Biochemist: What is the starting design, and how does it sit?

The target is an EthD family reductase from Alteromonadales, possibly a single domain of it: MLRVAVMYPNTIDADFDFDYFQYDHLPLVKKAYQAHGLVNLEFDIAVSTTGDNKAPYLAIAYLSFKDMAAFMAAMKAEGKMVNADVKNYTSIKPTIQISKSATC

The binder is a nanobody: DVQLVESGGGLVQAGGSLGLSCAASGTIDNFLFRGWYRQAPGKQREMVATSLGYDYLYYADSAKGRFTISRDNAKNTVYLQMNSLKPEDTAVYYCNYGKTVEVFDYEDYWGQGTQVTVSS

Predicted complex (target, then binder):
Amino acid sequence: MLRVAVMYPNTIDADFDFDYFQYDHLPLVKKAYQAHGLVNLEFDIAVSTTGDNKAPYLAIAYLSFKDMAAFMAAMKAEGKMVNADVKNYTSIKPTIQISKSATC
Amino acid sequence: DVQLVESGGGLVQAGGSLGLSCAASGTIDNFLFRGWYRQAPGKQREMVATSLGYDYLYYADSAKGRFTISRDNAKNTVYLQMNSLKPEDTAVYYCNYGKTVEVFDYEDYWGQGTQVTVSS
């Protein structure tokens, strides 16, 4: 499976509406991409990190797609609509990593 | 904006080879994927091969083992080497670049297409 991690950096002056993200944005994303091979949608809210540092990310979303073709189809079909909603919960530019997921 | 120009299409006998190229002009930064689609008469456009990010390559099952995608980032050009061509490969081949503008925002760029005809 293809996994897309969307990681919101914990920067000074970061604005992030966690309730909108969890209860409005992610359900919209799930509905938009489920017809395009989205297999799973999970997210994390930061608690801590090791040492005397802030958690590096406030939140992380994980989107799992069946394969590359599914991910590309989702982006082409619904990506603009999904992105237009981001301003409703944050101005943070996320870091995105695309990975091949595996189990042990 | 970005303009894409395909070249290398034509008529070839079954079992033959063709190399396609797609040169991009204009702003060339922040592309997520660069690849090739094809559309045969009366069929939907389908992905053939794509290059994602730095070095991930994806091939449709119909292309695996016969086609090779490559790119030259300095020239902002993507190539499709097609070997062991079959009449079923007859289609218009389109170059496609996908650019991220912001988070999930995505802009699609398509070339005008180049005809590939494989005779039996």
């Amino acid at each position: 499976m293809l996994r897309v991690a969307v990681m919101y950096p914990n920067t000074i002056d970061a604005d992030f509406d966690f309730d909108y993200f969890q209860y409005d944005h992610l359900p919209l994303v799930k509905k938009a991409y489920q017809a395009h091979g989205l297999v799973n949608l999970e997210f994390d809210i930061a608690v801590s990190t090791t040492g005397d540092n802030k958690a590096p990310y406030l939140a992380i979303a994980y989107l799992s797609f069946k394969d590359m073709a599914a991910f590309m189809a989702a982006m082409k079909a619904e990506g603009k609509m999904v992105n237009a909603d981001v301003k409703n919960y944050t101005s943070i530019k996320p870091t995105i990593q695309i990975s091949k997921s595996a189990t042990c | 904006d970005v303009q894409l120009v395909e070249s290398g299409g034509g008529l070839v006998q079954a079992g033959g080879s063709l190399g396609l190229s797609c040169a991009a002009s204009g702003t060339i930064d922040n592309f997520l994927f660069r690849g090739w689609y094809r559309q045969a008469p009366g069929k939907q456009r389908e992905m053939v091969a794509t290059s994602l990010g730095y070095d991930y390559l994806y091939y449709a099952d119909s292309a695996k083992g016969r086609f090779t995608i490559s790119r030259d980032n300095a020239k902002n050009t993507v190539y499709l080497q097609m070997n062991s061509l079959k009449p079923e490969d007859t289609a218009v081949y389109y170059c496609n670049y996908g650019k991220t503008v912001e988070v999930f925002d995505y802009e699609d760029y398509w070339g005008q297409g180049t005809q590939v005809t494989v005779s039996s």

Structural biologist: Every structure and effect here comes from computational prediction, assessed at the interface, and none is measured. Numbering runs sequentially along each chain, not by an antibody scheme.

The binder's CDR1, CDR2 and framework M47 cover a largely hydrophobic target patch around M68, A69, F71, M72 and I98. In CDR3, F104 lies against target V6, L63 and M75, while N96, Y106 and D108 engage target K76.

Biochemist: Take E102→G/D105→H in the binder's CDR3. E102 grazes target N83, and D105 rests against it.

Structural biologist: Predicted binding is essentially unchanged, so the start remains the incumbent. H105 reaches target G79 and K80 as well as N83, while G102 still only brushes N83. Neither acidic side chain seems essential.

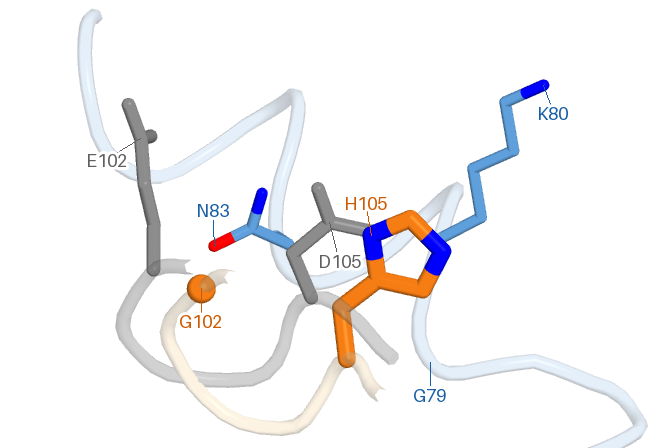
D105→H/E102→G near target G79, K80 and N83, with old side chains gray, new ones orange and target residues blue. Throughout, dashed lines are the polar contacts of just the one model drawn; some don't hold up in repeat predictions, and the text doesn't count them.

Biochemist: What about D105→G/Y106→L? Beside D105, Y106 lies on target M75 and hydrogen-bonds to K76.

Structural biologist: The pair is predicted to be harmless, though no gain. L106 keeps both neighbors without the hydrogen bond, and G105 hardly meets the target. Nonpolar contact may suffice at 106.

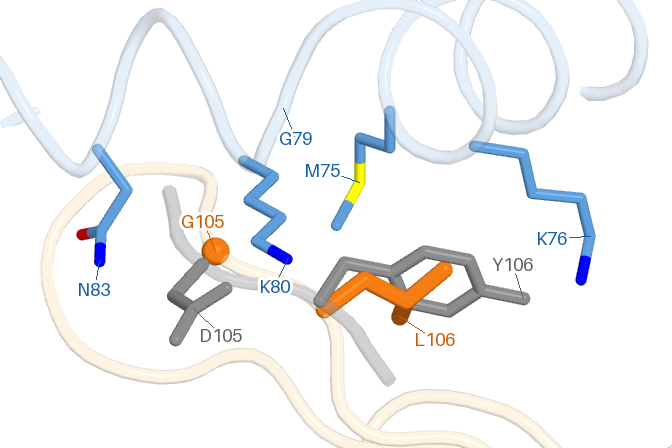
Y106→L/D105→G beside target M75, K76, G79, K80 and N83.

Biochemist: In CDR2, L52 touches target M68 and I98, and Y56 touches M68. How does L52→I/Y56→R fare?

Structural biologist: It is a poorer predicted binder. The model cannot place it reliably, leaving no contacts to interpret. Arginine may suit the methionine surface less than an aromatic ring does.

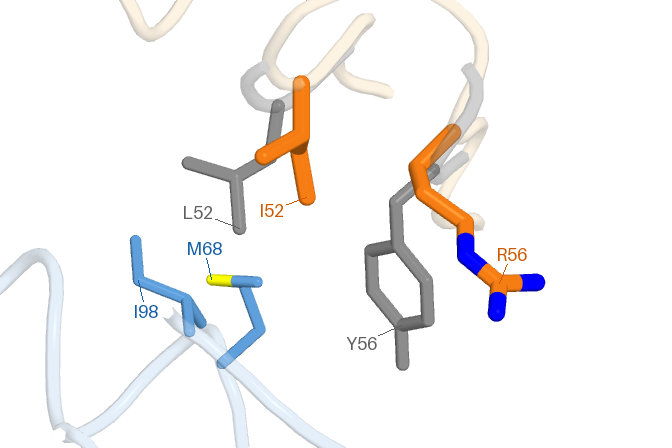
L52→I/Y56→R with target M68 and I98.

Biochemist: And L32→M/D105→L/D108→K? L32, in CDR1, contacts target F71 and I98, D105 contacts N83, and D108 forms a salt bridge with K76.

Structural biologist: The calculation disfavors it, and its placement is uncertain. Lysine at 108 would turn attraction to K76 into repulsion, a plausible cause that this triple replacement cannot isolate.

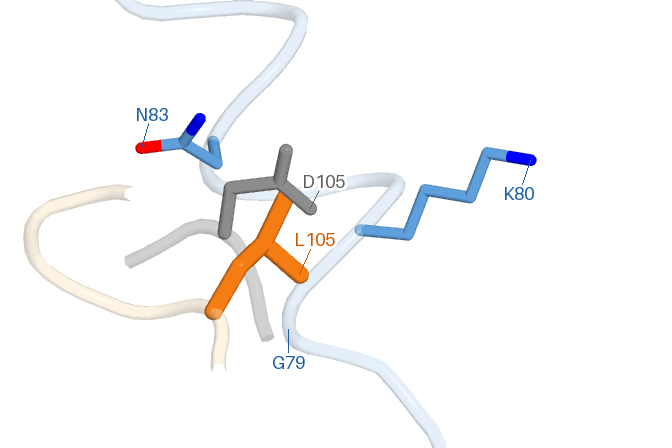
D105→L near target G79, K80 and N83.

Biochemist: Suppose L52→I comes with D105→Y, changing the contacts with target M68, I98 and N83.

Structural biologist: Predicted binding stays about level. I52 keeps M68 but loses I98, and Y105 lies on K80 and N83. Isoleucine's tolerance here points toward R56 as the earlier problem.

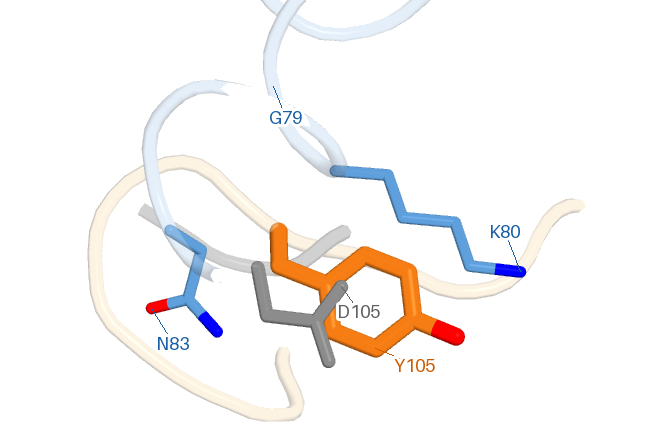
D105→Y beside target G79, K80 and N83.

Biochemist: Next is D105→W/Y106→L, at the residues touching target N83, M75 and K76.

Structural biologist: The calculation is indifferent. W105 spreads over G79, K80 and N83, while L106 holds only M75. With both glycine and tryptophan tolerated, 105 probably sits at an open edge.

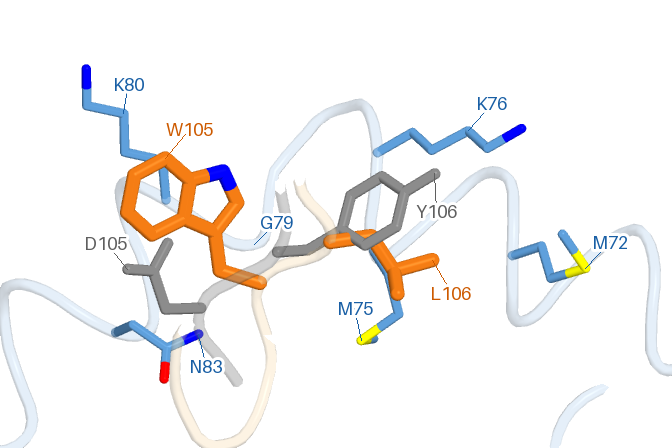
D105→W/Y106→L along target M75, K76, G79, K80 and N83.

Biochemist: What of G98→A/T100→L? Neither of these CDR3 residues has a consistent target contact.

Structural biologist: This is a better predicted binder and becomes the incumbent. L100 meets target F71 and M75, plausibly burying more nonpolar surface than threonine can. A98 makes no steady contact but could stiffen the loop, so the credit cannot be divided.

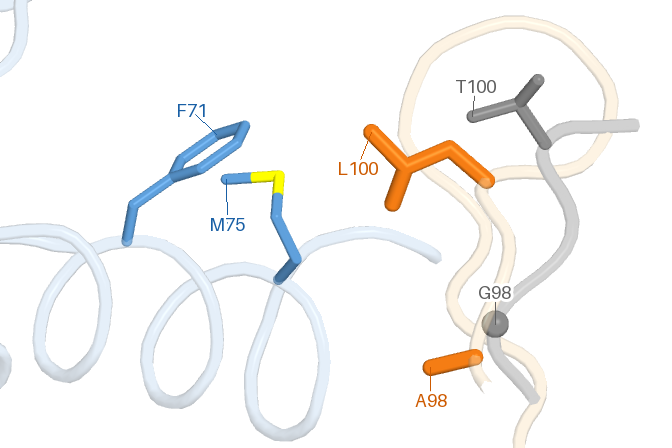
T100→L/G98→A near target F71 and M75.

Biochemist: On that background, consider T50→V/Y56→N/Y58→W in CDR2. All three touch target M68; Y56 also reaches L2 and K100, and Y58 reaches D67 and A69.

Structural biologist: Predicted binding is sharply reduced. V50 and N56 lose steady contact, and W58 keeps D67 and M68 but not A69. Uncovering much of this patch probably explains the drop.

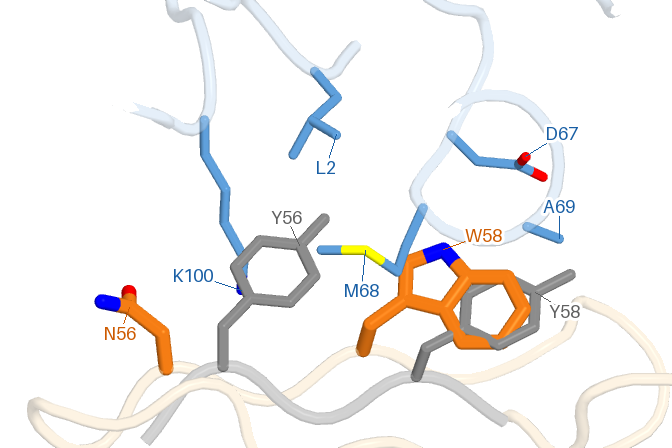
Y58→W/Y56→N with target L2, D67, M68, A69 and K100.

Biochemist: How about D105→W/Y106→E? D105 now leans on target K80, and Y106 on M75 and K76.

Structural biologist: That is predicted to be harmful. E106 finds no stable partner, even with K76 nearby, and W105 merely skims M75 and K76. Since tryptophan is tolerated alongside L106, the likelier cause is losing nonpolar cover on M75.

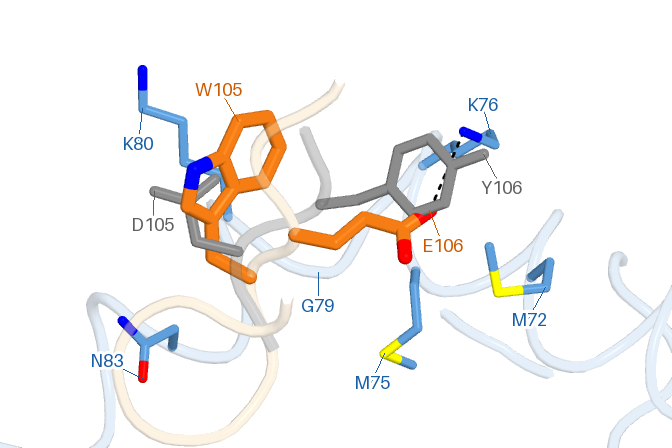
D105→W/Y106→E near target M75, K76, K80 and N83.

Biochemist: Then E102→G/F104→Y. E102 brushes target N83, while F104 sits against V4, V6, M75 and G79.

Structural biologist: The calculation favors it, making it the new incumbent. Y104 occupies a different site, among target H25, V29, L63, V82, N83 and V86, and hydrogen-bonds to H25. Backbone hydrogen bonds now link binder V101, V103 and Y104 to N83. The hydroxyl probably anchors the ring, while glycine may let the loop adjust; their shares are unresolved.

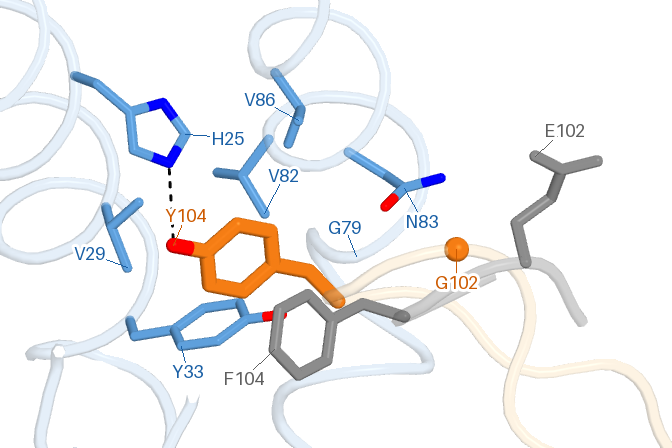
F104→Y/E102→G among target H25, V29, Y33, V82, N83 and V86.

Biochemist: What does F31→I/L57→A/Y106→L do? F31 in CDR1 and L57 in CDR2 lack steady contacts, and Y106 touches target M75 and K76.

Structural biologist: Predicted binding is improved, and all three carry forward. I31 stays off the target, A57 grazes M68, and L106 keeps M75. Elsewhere, binder L32 gains F71 and M75, and Y104 packs against Y33, though L100 leaves M75. The gain may be indirect, with no single replacement clearly responsible.

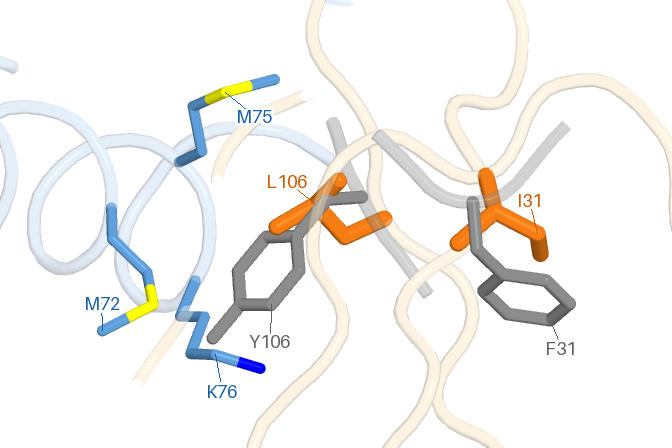
Y106→L/F31→I with target M72, M75 and K76.

Biochemist: Now L32→M/Y104→K. L32 touches target F71 and M75, and Y104 fills the pocket by H25.

Structural biologist: By the model, it is far less likely to bind. M32 preserves leucine's contacts. K104 still hydrogen-bonds to H25 but loses target V29, Y33, G79 and V86, suggesting that a slim, charged chain cannot substitute for the ring.

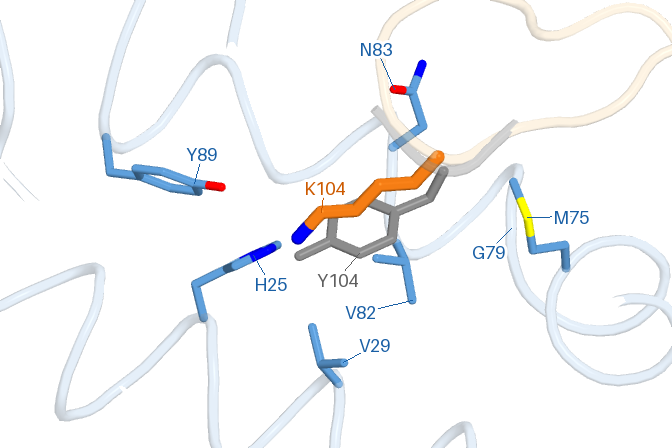
Y104→K among target H25, V29, V82 and N83.

Biochemist: And L52→V alone, where leucine contacts target M68 and I98?

Structural biologist: It is predicted to be helpful and takes over as incumbent. V52 retains only M68, and binder F33 and T50 lose their contact with that methionine. Valine may ease crowding, but the contacts do not explain the gain.

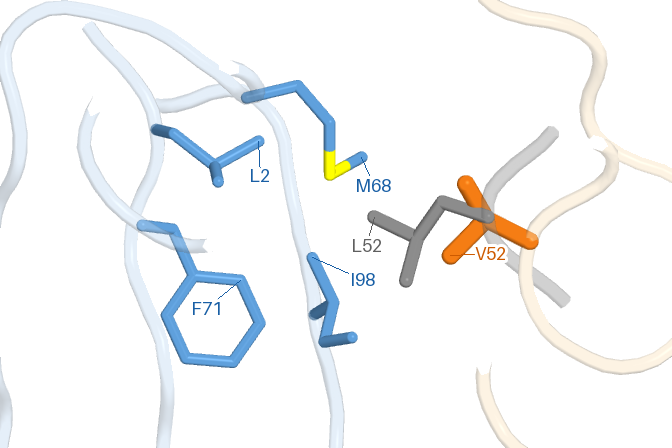
L52→V beside target L2, M68, F71 and I98.

Biochemist: What about L32→Y/D105→E? L32 is now on target M75, and D105 on K80 and N83.

Structural biologist: This mutant is a poorer predicted binder. E105 keeps both neighbors and adds G79. Y32 lies on I98 instead of M75, while binder F33 loses F71 and T50 loses M72. The larger ring may disturb the surrounding packing.

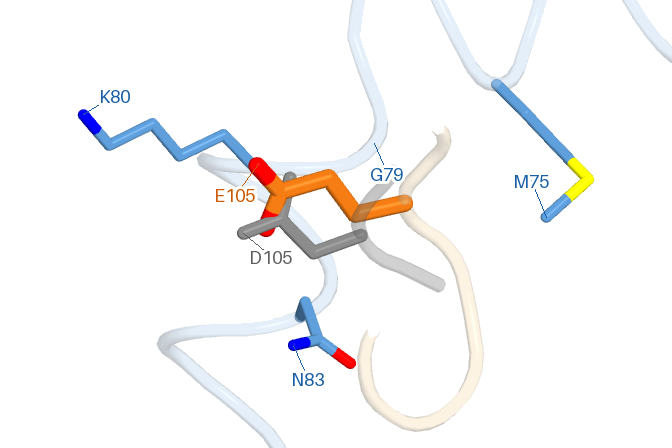
D105→E beside target M75, G79, K80 and N83.

Biochemist: Consider N30→G/D105→H. N30, in CDR1, has no steady partner, and D105 touches target K80 and N83.

Structural biologist: Predicted binding barely moves, so the incumbent stands. G30 stays out of contact and H105 keeps the same neighbors, consistent with both positions being peripheral.

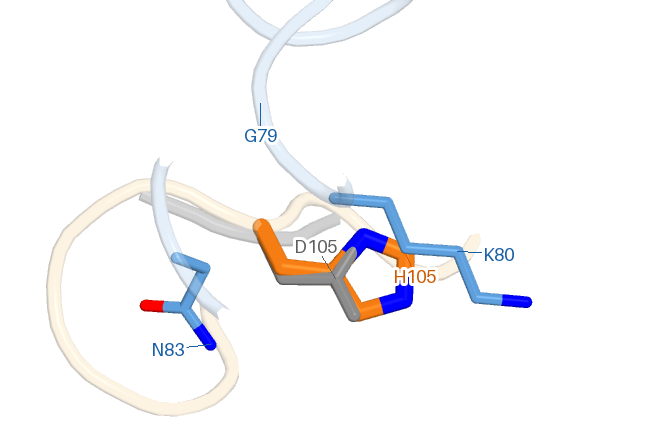
D105→H near target G79, K80 and N83.

Biochemist: And L32→I/Y104→F? L32 contacts target M75, and Y104 bonds to H25 and N83.

Structural biologist: The calculation strongly disfavors it. I32 only skims I98. F104 lacks those hydrogen bonds and settles among target V4, V6, L63, F71, M75 and I96, much as in the starting design. That supports the hydroxyl as an anchor, although I32 may share the cost.

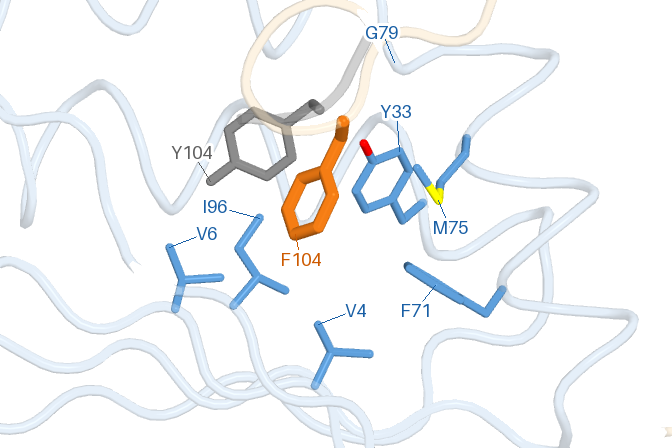
Y104→F with target V4, V6, Y33, F71, M75 and I96.

Biochemist: What does D105→H do by itself, replacing the aspartate against target K80 and N83?

Structural biologist: It is predicted to be harmless and is not adopted. Histidine keeps both contacts, so negative charge beside K80 apparently contributes little.

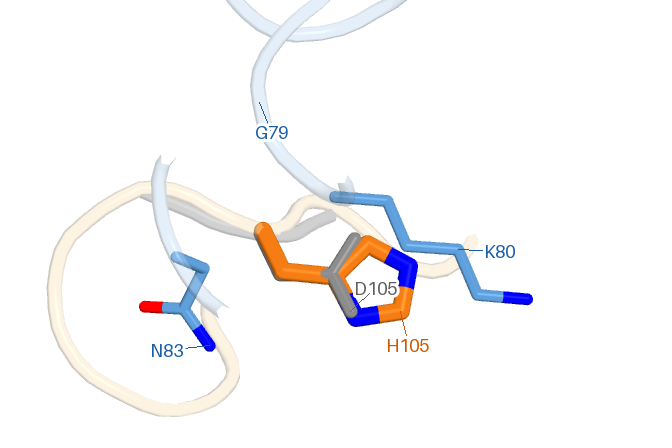
D105→H alongside target G79, K80 and N83.

Biochemist: And V52→A/D105→H? V52 touches target M68, and D105 again K80 and N83.

Structural biologist: Predicted binding is reduced. A52 has no steady target contact, and H105's new hydrogen bonds to the backbone of M75 and K80 do not compensate. Because D105→H alone is neutral, alanine is the likely cause, being too short to reach M68.

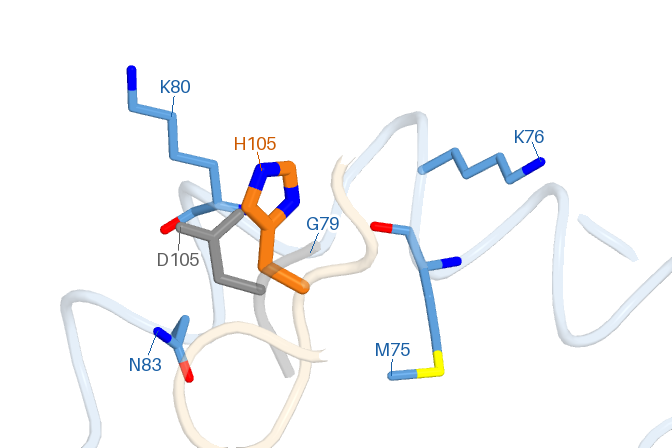
D105→H near target M75, K76, G79, K80 and N83.

Biochemist: Which design comes out best overall?

Structural biologist: The incumbent carrying F31→I/L52→V/L57→A/G98→A/T100→L/E102→G/F104→Y/Y106→L. It is a far better predicted binder than the start, with a confidently modelled interface.

Its sequence is: DVQLVESGGGLVQAGGSLGLSCAASGTIDNILFRGWYRQAPGKQREMVATSVGYDYAYYADSAKGRFTISRDNAKNTVYLQMNSLKPEDTAVYYCNYAKLVGVYDLEDYWGQGTQVTVSS

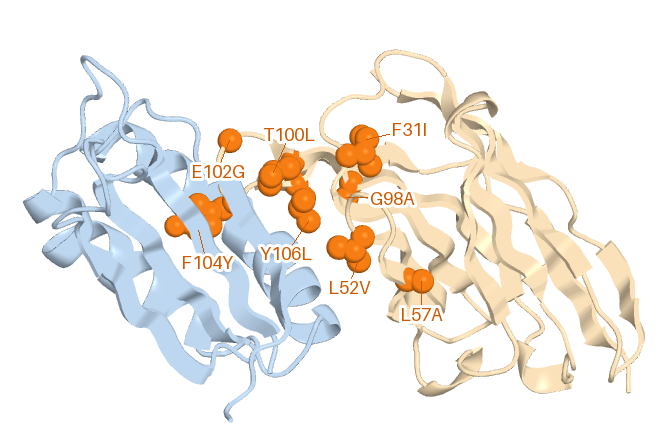
The whole final complex, target pale blue and binder pale orange, with side chains that differ from the start as orange spheres.

Biochemist: So what does this target want from a binder?

Structural biologist: The predictions favor tyrosine at binder 104, its ring among target V29, Y33, V82 and V86 and its hydroxyl apparently bonding to H25, with the CDR3 backbone hydrogen-bonded to N83. Mutants carrying lysine or phenylalanine there fall far behind, though each also alters 32.

They also favor nonpolar cover over target M68, F71, M72 and M75. Binder F33, T50, Y56 and Y58 supply it, along with leucine at 32 and 106 and a modest aliphatic residue at 52, where valine beats leucine and alanine seems too small. D108 is worth keeping opposite target K76, whereas 105 accepts varied side chains without predicted benefit.

Judging mostly from combined replacements, avoid swapping out L32, putting polar or charged residues in place of Y56, glutamate at 106, and lysine at 108.